# Fitting an antibody to a DUF1840 surface

How does an antibody grip a surface where greasy strand side chains sit beside exposed backbone and acidic groups? The nonpolar parts need close cover, while any polar group that loses its water needs a new partner. That is the problem posed by this site on a DUF1840 domain-containing protein from Roseateles.

The target sequence: MLYCFKSKAAADVIMMADSAEAVLRLMGRDPSPQGILVSAELAGYIQKLEAGVADDEAQFQRAVDEAVAAGQPAPRRQGVTLRQRAWPLRDLMQRSLKEGADVVWGV

The starting antibody Fv: VH: DVQLKQSGPGLVQPSQSLSITCTVSGFSLTDYFVHWVRQSPGKGLEWLGVILTRGQTIYNAAFISRLTISKDNSKSQVFFKMNSLQANDTGIYYCGRDDGKGGIDYWGQGTSVTVSS VL: DIQMTQTTSSLSASLGDRVTISCRASQDISRYLNWYQQKPDGTVKLLIYYTKNLQSGVPSRFSGSGSGTDYSLTISNLEQEDIATYFCQQSKDLPSTFGGGTKLEIK

Computed backbone of the complex, before any changes:
């Protein structure tokens, strides 16, 4: 499924299913074929998304620190990071919050 | 009412190109993706590619070297072109609307394509 | 690519029967599974999206279930108009892929 997140405040954000699921779960949402992020709740969703990305980065940094302490090669990021996958939808939500617009998909 | 109507030649010589026009009504190409799917005796249903609302395309890797999908939003038309057809490209070619929910909810009538060997 | 398998290629049943058509994915598809009906004249119709959601205008005798790699379509109270070939499709990943189809015939 290609998720198409729509808002009156900005251009559509299109995401592959794996990226959309990951980002929705960070916001406390189960993946679904359709839904809405109501404008009044966008600030809370943005905070949850940002906290989840920060937690992912902190977990990676702990893994680096543990490998270095054990005298082993530090792990490296592989592929697209959670921050990178989340950024387009986060940007859409911030623009939508500013304009008082909802974010919808599957409609 | 949502409709997708297909046109294009049905008989193709080997190594020639196939061109199909999918003319849509009842919805805007600025709001919906359009998929292309073919059905062949040897391979069944195969997804070929999709054109997105802003004109970006995603192709099945098996076809990317010879497939071009494009559209004209103002004419409500999606264009399908596949080069270098061979006998195993014989089949029925469909355009279909992405419903935004992971499915293809409306299909064209199909274009029957025969590649003579 | 995710391979979709419908092991039953042809199935005969009587009017009024309950019929179940199976579909298996080569890996987890997270319920991104659709069912299509192809009539003998070649027309194709979406029946079910996202495993169990009934498309508008589709009779309630059609239902879908499954998770992970194993999915099914059930037709209760089989009717003459249900003579068709039924295809499953995964929409988890691109390229989207289809099962080989199950042709349903009335005895």
């Amino acid at each position: 499924m290609l998720y198409c997140f729509k808002s009156k405040a900005a251009a559509d954000v299109i995401m592959m299913a794996d990226s959309a699921e990951a980002v929705l779960r960070l916001m406390g949402r189960d993946p679904s074929p359709q839904g809405i992020l109501v404008s009044a709740e966008l600030a809370g969703y943005i905070q949850k998304l940002e906290a989840g990305v920060a937690d992912d980065e902190a977990q990676f940094q702990r893994a680096v620190d543990e490998a270095v302490a054990a005298g082993q090669p530090a792990p490296r990021r592989q592929g697209v990071t959670l921050r990178q996958r989340a950024w387009p939808l986060r940007d859409l939500m911030q623009r939508s919050l500013k304009e008082g617009a909802d974010v919808v998909w599957g409609v | 009412d949502v409709q997708l109507k297909q046109s294009g030649p049905g008989l193709v010589q080997p190594s020639q190109s196939l061109s199909i026009t999918c003319t849509v009504s009842g919805f805007s190409l600025t709001d919906y993706f359009v998929h292309w799917v073919r059905q062949s005796p040897g391979k069944g249903l195969e997804w070929l590619g999709v054109i997105l609302t802003r004109g970006q395309t995603i192709y099945n890797a098996a076809f990317i070297s010879r497939l071009t999908i494009s559209k004209d939003n103002s004419k409500s038309q999606v264009f399908f072109k596949m080069n270098s057809l061979q006998a195993n490209d014989t089949g029925i070619y469909y355009c279909g609307r992405d419903d935004g929910k992971g499915g293809i909810d409306y299909w064209g009538q199909g274009t029957s394509v025969t590649v003579s060997s | 690519d995710i391979q979709m398998t419908q092991t039953t290629s042809s199935l005969s049943a009587s009017l009024g029967d309950r019929v179940t058509i199976s579909c298996r994915a080569s890996q987890d598809i997270s319920r991104y599974l659709n069912w299509y009906q192809q009539k003998p004249d070649g027309t194709v119709k979406l029946l079910i999206y996202y495993t169990k959601n009934l498309q508008s205008g589709v009779p309630s005798r059609f239902s879908g279930s499954g998770s992970g790699t194993d999915y099914s379509l059930t037709i209760s109270n089989l009717e003459q108009e249900d003579i068709a070939t039924y295809f499953c499709q995964q929409s988890k990943d691109l390229p989207s892929t289809f099962g080989g189809g199950t042709k349903l015939e009335i005895k």

All structures and binding outcomes here are predictions, with no experimental measurements behind them. HC and LC mark the antibody's heavy and light chains, numbered sequentially along each chain. Each mutant is compared with the parent sequence, the best design so far, and its mutations carry forward only if it improves on that parent.

## The heavy chain loops

Would a mutant with HC Phe33→Val and HC Thr53→Val bind less well than the parent sequence? Yes, far less well, by prediction. HC Phe33 in CDR-H1 covers the target's strand residues Leu2, Cys4 and Ile14, while HC Thr53 only grazes Ile14. The mutant has no reliable pose, but valine is plausibly too small to span that patch.

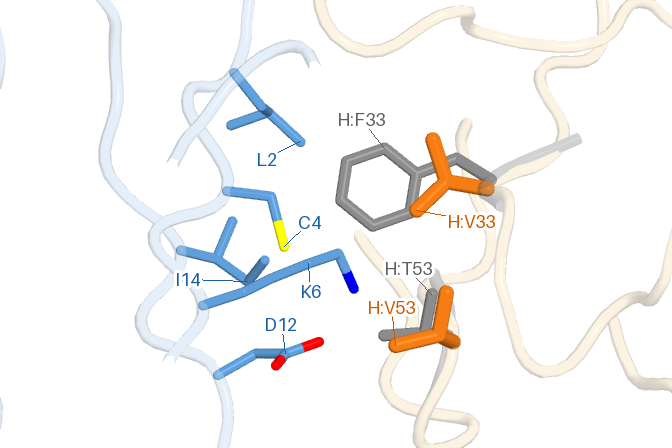
HC Phe33→Val and HC Thr53→Val, with old side chains in gray, new ones in orange, and target Leu2, Cys4 and Ile14 in blue. In every panel, a dashed line is a polar contact in that particular model; the text goes by what most predictions agree on, which may be fewer bonds.

Is binding better or worse with HC Gly100→Pro and LC Asn53→Arg? Much worse, as computed. Both original residues brush target Pro33, and the glycine also lies near Met1 and Gly106. Proline may restrict the CDR-H3 backbone, though without a credible complex the arginine could equally be responsible.

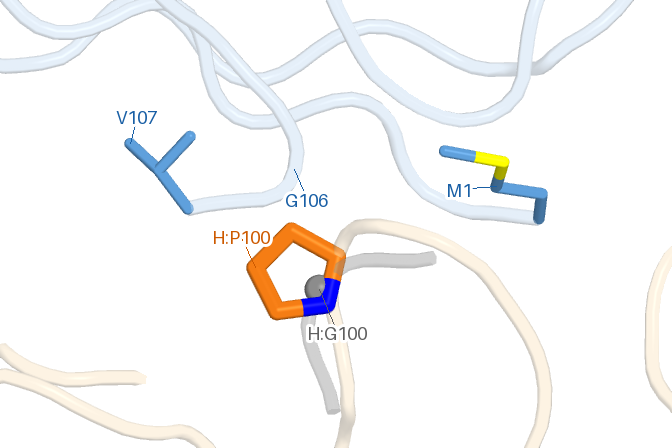
HC Gly100→Pro, overlaid on the parent pose near target Met1, Gly106 and Val107.

Are HC Leu52→Ile and HC Arg54→Leu neutral as a pair? Yes, predicted binding is about the same, so neither is kept. In CDR-H2, HC Ile52 rests on target Ile14 as leucine does. HC Leu54 joins it there, replacing arginine's faint contact with target Ala11, and HC Thr53 gains a hydrogen bond to target Asp12. These additions bring no net benefit.

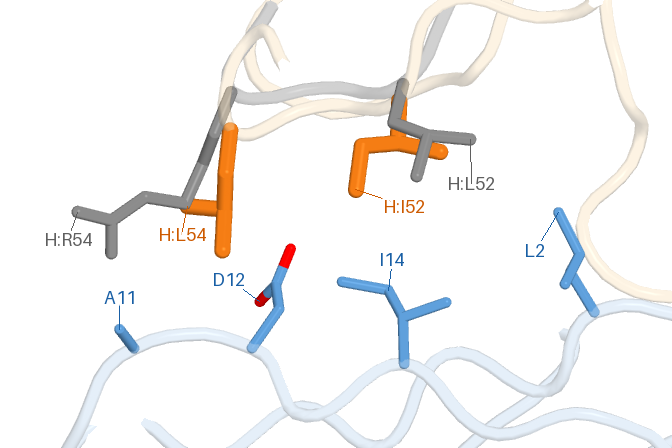
HC Leu52→Ile and HC Arg54→Leu beside target Ala11, Asp12 and Ile14.

## Around the target's N-terminus

Should LC Tyr32→Phe with LC Leu94→Ile be avoided? Yes, modelled binding drops. LC Tyr32 in CDR-L1 lies against target Met1, Tyr3, Ala17 and Glu21, hydrogen bonding to Tyr3 and Glu21. Lacking the hydroxyl, phenylalanine loses both bonds and contacts target Met1, Ser32 and Pro33. That loss may outweigh new backbone hydrogen bonds elsewhere and the wider reach of LC Ile94, which touches target Leu2 as well as Met16.

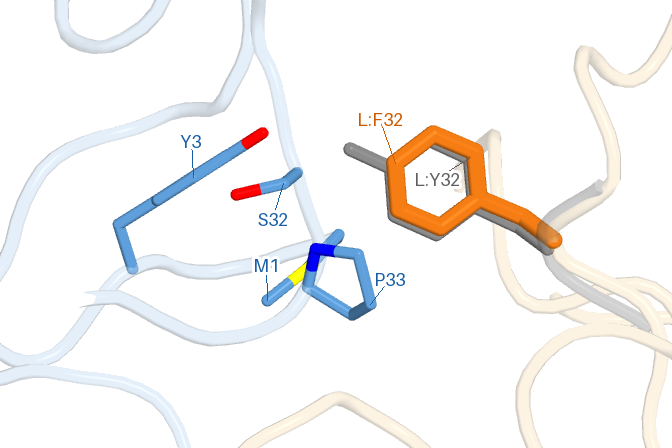
LC Tyr32→Phe, superimposed among target Met1, Tyr3, Ser32 and Pro33.

Is binding diminished by HC Phe33→Tyr together with LC Tyr32→Phe? Yes, it is predicted to fall steeply. No dependable pose emerges, but the pair adds a hydroxyl over the target's nonpolar strand patch and removes one beside its Glu21. Each ring seems better suited to its original surroundings.

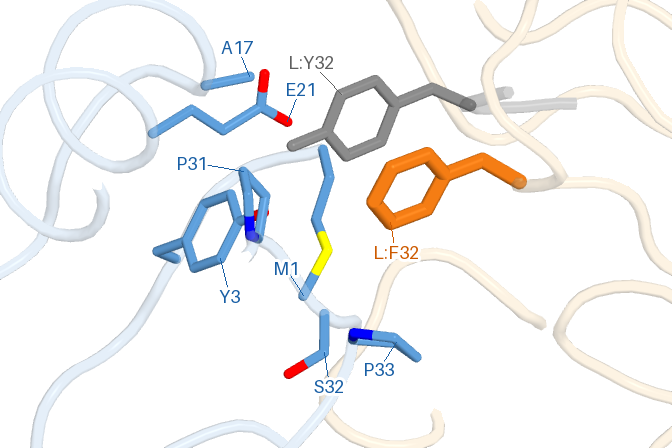
LC Tyr32→Phe near target Met1, Tyr3, Ala17 and Glu21.

Would HC Leu52→Ile with LC Tyr32→Lys weaken binding? Yes, severely in the prediction, which cannot place the antibody with confidence. HC Ile52 is tolerated in the earlier neutral mutant, so suspicion falls on the lysine. It could in principle pair with target Glu21, but offers no flat ring for Met1 and Tyr3.

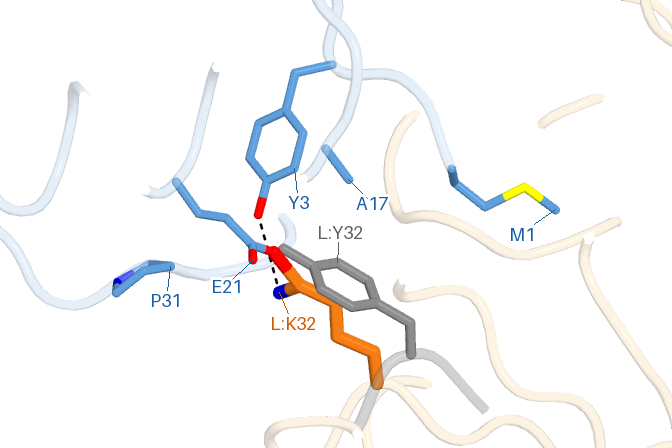
LC Tyr32→Lys alongside target Met1, Tyr3 and Glu21.

## The Pro33 loop and CDR-H3

Does a mutant with HC Lys101→Trp and LC Lys92→Glu bind better or worse? Far worse, by computation. HC Lys101 lies against target Pro33 and Gly106, where tryptophan may be too bulky. LC Lys92 sits at the edge of target Asp18 and Glu21, which could repel glutamate. There is no trustworthy structure to distinguish these explanations.

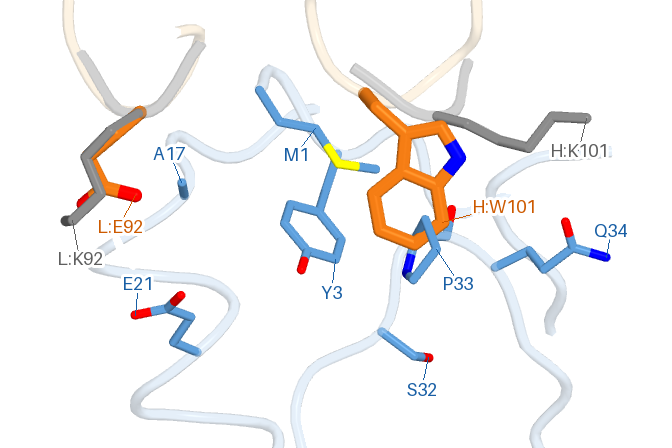
HC Lys101→Trp and LC Lys92→Glu, overlaid on the parent pose near target Met1, Glu21 and Pro33.

Is LC Tyr50→Met with LC Leu94→Val a neutral change? No, it is predicted to be detrimental. LC Met50 in CDR-L2 keeps tyrosine's contact with target Pro33 and adds Ser32, and LC Val94 still meets target Met16, but HC Lys101 comes off Pro33. Aromatic faces stack well against proline, so losing the ring may contribute.

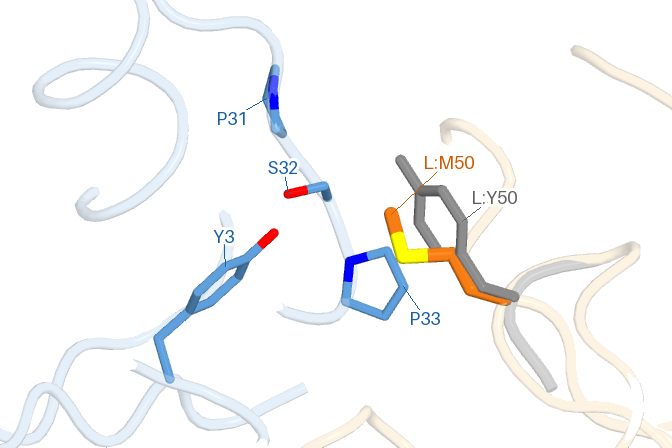
LC Tyr50→Met next to target Pro31, Ser32 and Pro33.

Is HC Phe33→Ile with HC Gly100→Asp a combination to avoid? Yes, computed binding drops sharply, leaving the pose uncertain. Isoleucine probably cannot cover target Leu2, Cys4 and Ile14 as phenylalanine does, and aspartate may bring an unpaired charge close to target Gly106.

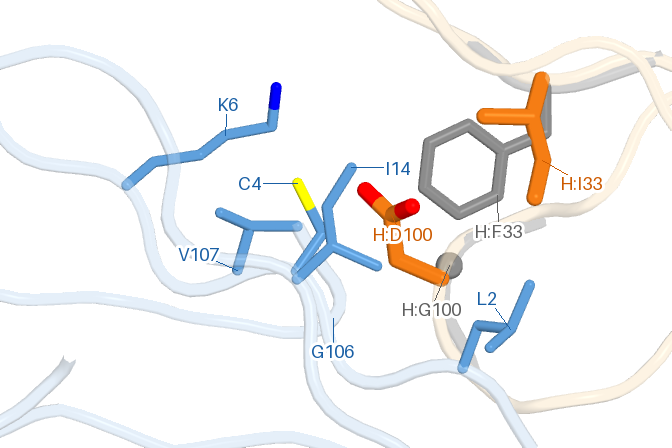
HC Phe33→Ile and HC Gly100→Asp, overlaid on the parent pose by target Leu2, Cys4, Ile14 and Gly106.

## CDR-H2 and the target's strands

Do HC Leu52→Thr and HC Ile58→Leu diminish binding? No, predicted binding is enhanced, and this mutant becomes the parent sequence. HC Thr52 keeps the contact with target Ile14, and HC Leu58 the one with Leu2. The gains come nearby: the HC Asp31 backbone hydrogen bonds to target Lys6, HC Thr53 bonds to Asp12, and HC Arg54 settles against Ile14. The smaller threonine may let the loops seat better, though neither mutation is tested alone.

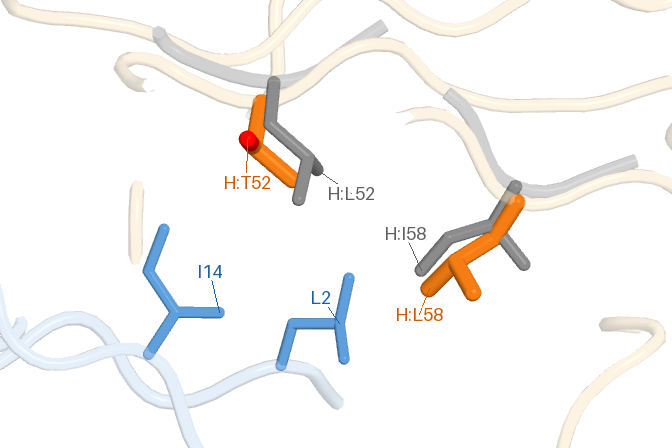
HC Leu52→Thr and HC Ile58→Leu with target Leu2 and Ile14.

Would a mutant with HC Gln56→Asn and LC Tyr50→Ser bind less well than this parent? Yes, a large loss is predicted, with no convincing pose. HC Gln56 only skims target Ile14, so the likelier cause is removing the LC Tyr50 ring from target Pro33.

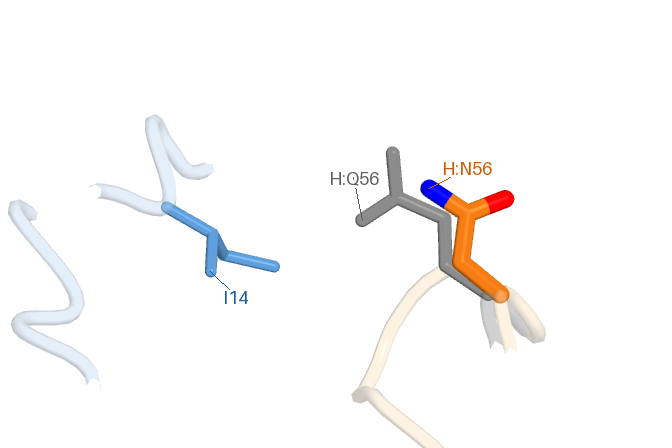
HC Gln56→Asn, overlaid on the parent pose beside target Ile14.

With HC Arg54→Lys and HC Lys101→Ala, does the antibody hold the target more or less tightly than its parent? Less tightly, as modelled. HC Lys54 reproduces arginine's contacts with target Asp12 and Ile14, including the hydrogen bond to the Asp12 backbone. HC Ala101 keeps target Pro33 but no longer reaches Gly106, and LC Tyr49 loses Pro33. The shortened side chain is the more visible suspect.

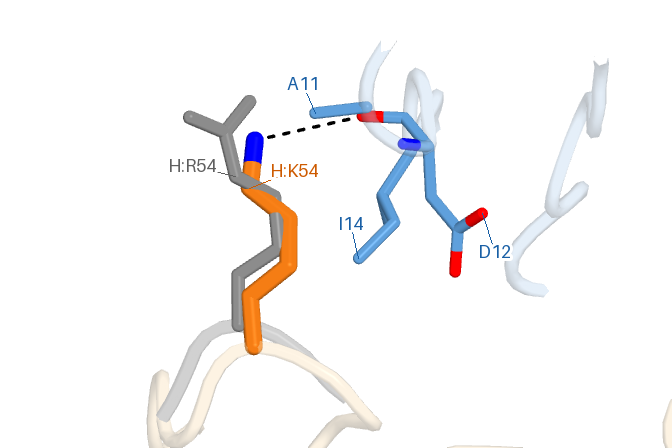
HC Arg54→Lys near target Ala11, Asp12 and Ile14.

Is pairing HC Thr53→Asp with HC Lys101→Ser neutral? No, it harms predicted binding, and the antibody adopts a different pose. HC Asp53 gives up threonine's hydrogen bond to target Asp12, instead touching Val80 and forming a salt bridge with Arg85. HC Ser101 trades target Pro33 and Gly106 for a backbone hydrogen bond to Arg83. Repulsion between the two aspartates may disfavor the original site.

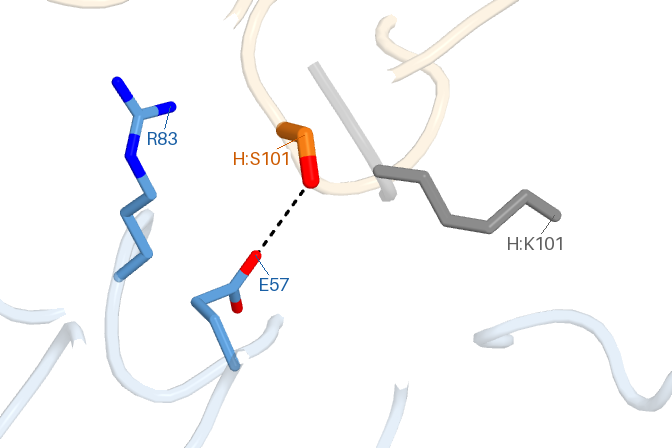
HC Lys101→Ser, superimposed near target Glu57 and Arg83.

## Where the light chain meets CDR-H3

Should LC Tyr32→Asn with LC Tyr50→Phe be avoided? Yes, expected binding falls a long way, and no firm pose remains. Phenylalanine still offers target Pro33 a ring, which points toward the asparagine. It is probably too short to replace tyrosine's packing and its hydrogen bonds to target Tyr3 and Glu21.

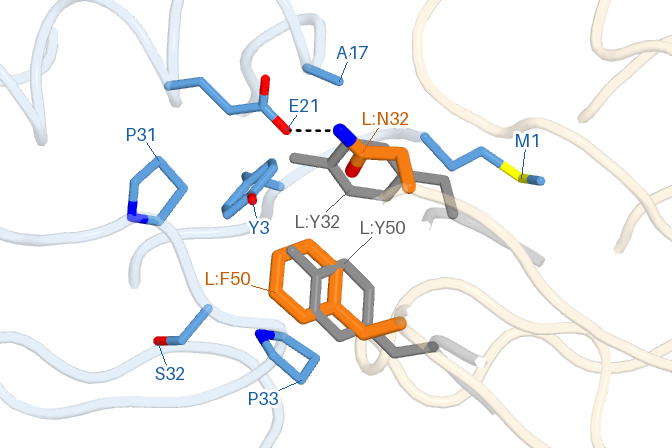
LC Tyr32→Asn and LC Tyr50→Phe among target Met1, Tyr3, Glu21 and Pro33.

Is binding diminished with HC Gly100→Leu and LC Asn53→His? No, it is predicted to improve, and both mutations join the parent sequence. Where glycine makes only glancing contacts, HC Leu100 presses against target Cys4. LC His53 stays at the fringe of target Pro33, and HC Arg54 loses Ile14. Added nonpolar cover is a plausible explanation, although histidine's share is unknown.

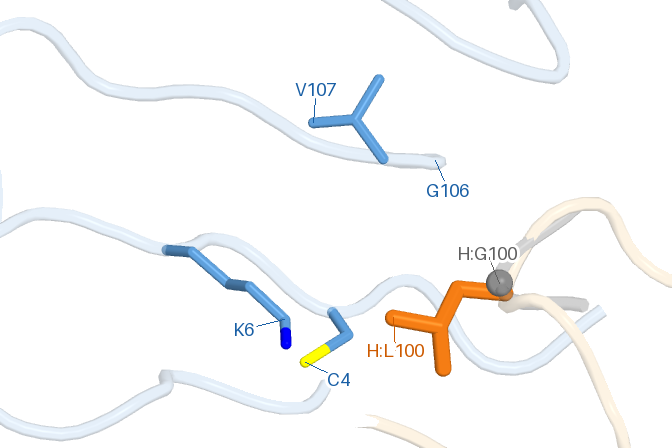
HC Gly100→Leu with target Cys4, Lys6, Gly106 and Val107.

Would HC Arg54→His with HC Lys101→Leu weaken binding? Yes, greatly, by prediction, and the complex cannot be modelled reliably. In the parent, HC Arg54 hydrogen bonds to the backbone of target Asp12, and HC Lys101 rests against Gly106. Both replacements sacrifice reach and positive charge, so either could be at fault.

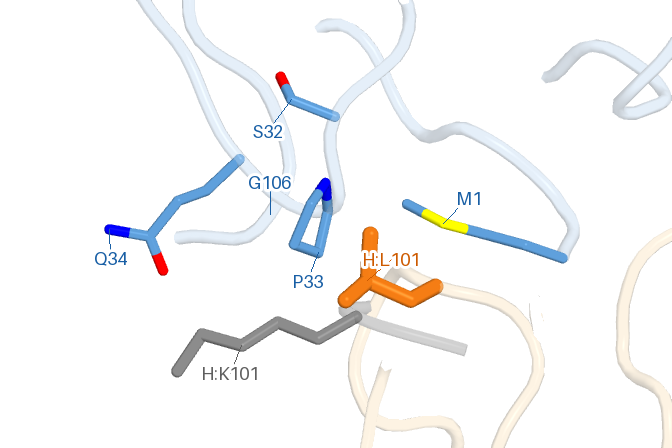
HC Lys101→Leu, overlaid on the parent pose near target Pro33, Gln34 and Gly106.

Is binding better or worse with HC Asp99→Asn and LC Tyr50→Trp? Better, as computed, and both are kept. LC Trp50 extends tyrosine's contact with target Pro33 to Met1, Pro31 and Ser32. HC Leu100 shifts from target Cys4 to Gly106, while HC Lys101 regains Pro33 and HC Arg54 regains Ile14. The broader ring probably helps. HC Asn99, like aspartate, hardly meets target Gly106, but removing its charge could matter too.

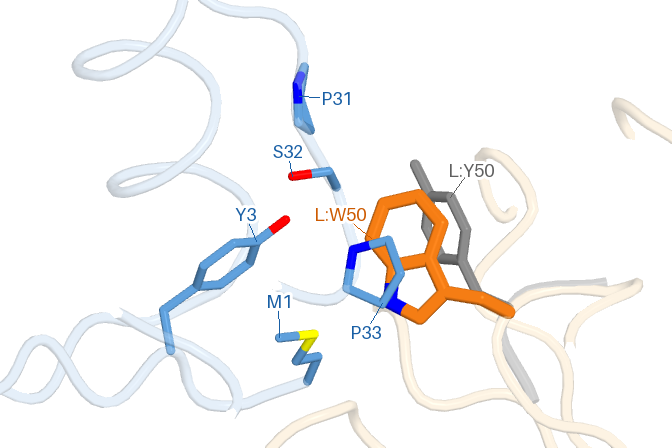
LC Tyr50→Trp beside target Met1, Pro31, Ser32 and Pro33.

## What this target wants

That last mutant is the best overall, predicted to bind far better than the start, with a confidently modelled interface. It carries HC Leu52→Thr, Ile58→Leu, Asp99→Asn and Gly100→Leu, plus LC Tyr50→Trp and Asn53→His.

Its sequence: VH: DVQLKQSGPGLVQPSQSLSITCTVSGFSLTDYFVHWVRQSPGKGLEWLGVITTRGQTLYNAAFISRLTISKDNSKSQVFFKMNSLQANDTGIYYCGRDNLKGGIDYWGQGTSVTVSS VL: DIQMTQTTSSLSASLGDRVTISCRASQDISRYLNWYQQKPDGTVKLLIYWTKHLQSGVPSRFSGSGSGTDYSLTISNLEQEDIATYFCQQSKDLPSTFGGGTKLEIK

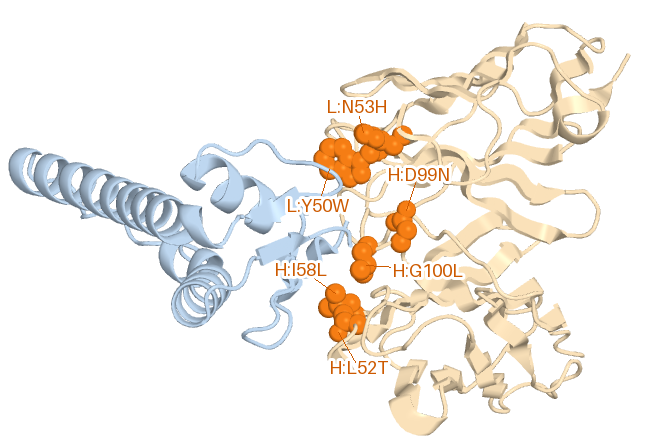
The whole final complex, with the target pale blue, the antibody pale orange and the mutated side chains as orange spheres.

The predictions favor three aromatic anchors: HC Phe33 over the target's Leu2, Cys4 and Ile14, LC Tyr32 bonding to its Tyr3 and Glu21, and LC Trp50 across its Pro33 loop. Around them, they favor leucines at HC 58, HC 100 and LC 94 for nonpolar cover, and a compact threonine at HC 52. Polar support comes from HC Thr53 and HC Arg54 at target Asp12, and from the long HC Lys101 reaching Gly106.

Because the mutations come in pairs, single-position lessons remain inferences. Still, the predictions argue against replacing HC Phe33, LC Tyr32 or HC Lys101, removing the ring at LC 50, putting proline or aspartate at HC 100, or placing acidic side chains opposite the target's Asp12 and Glu21.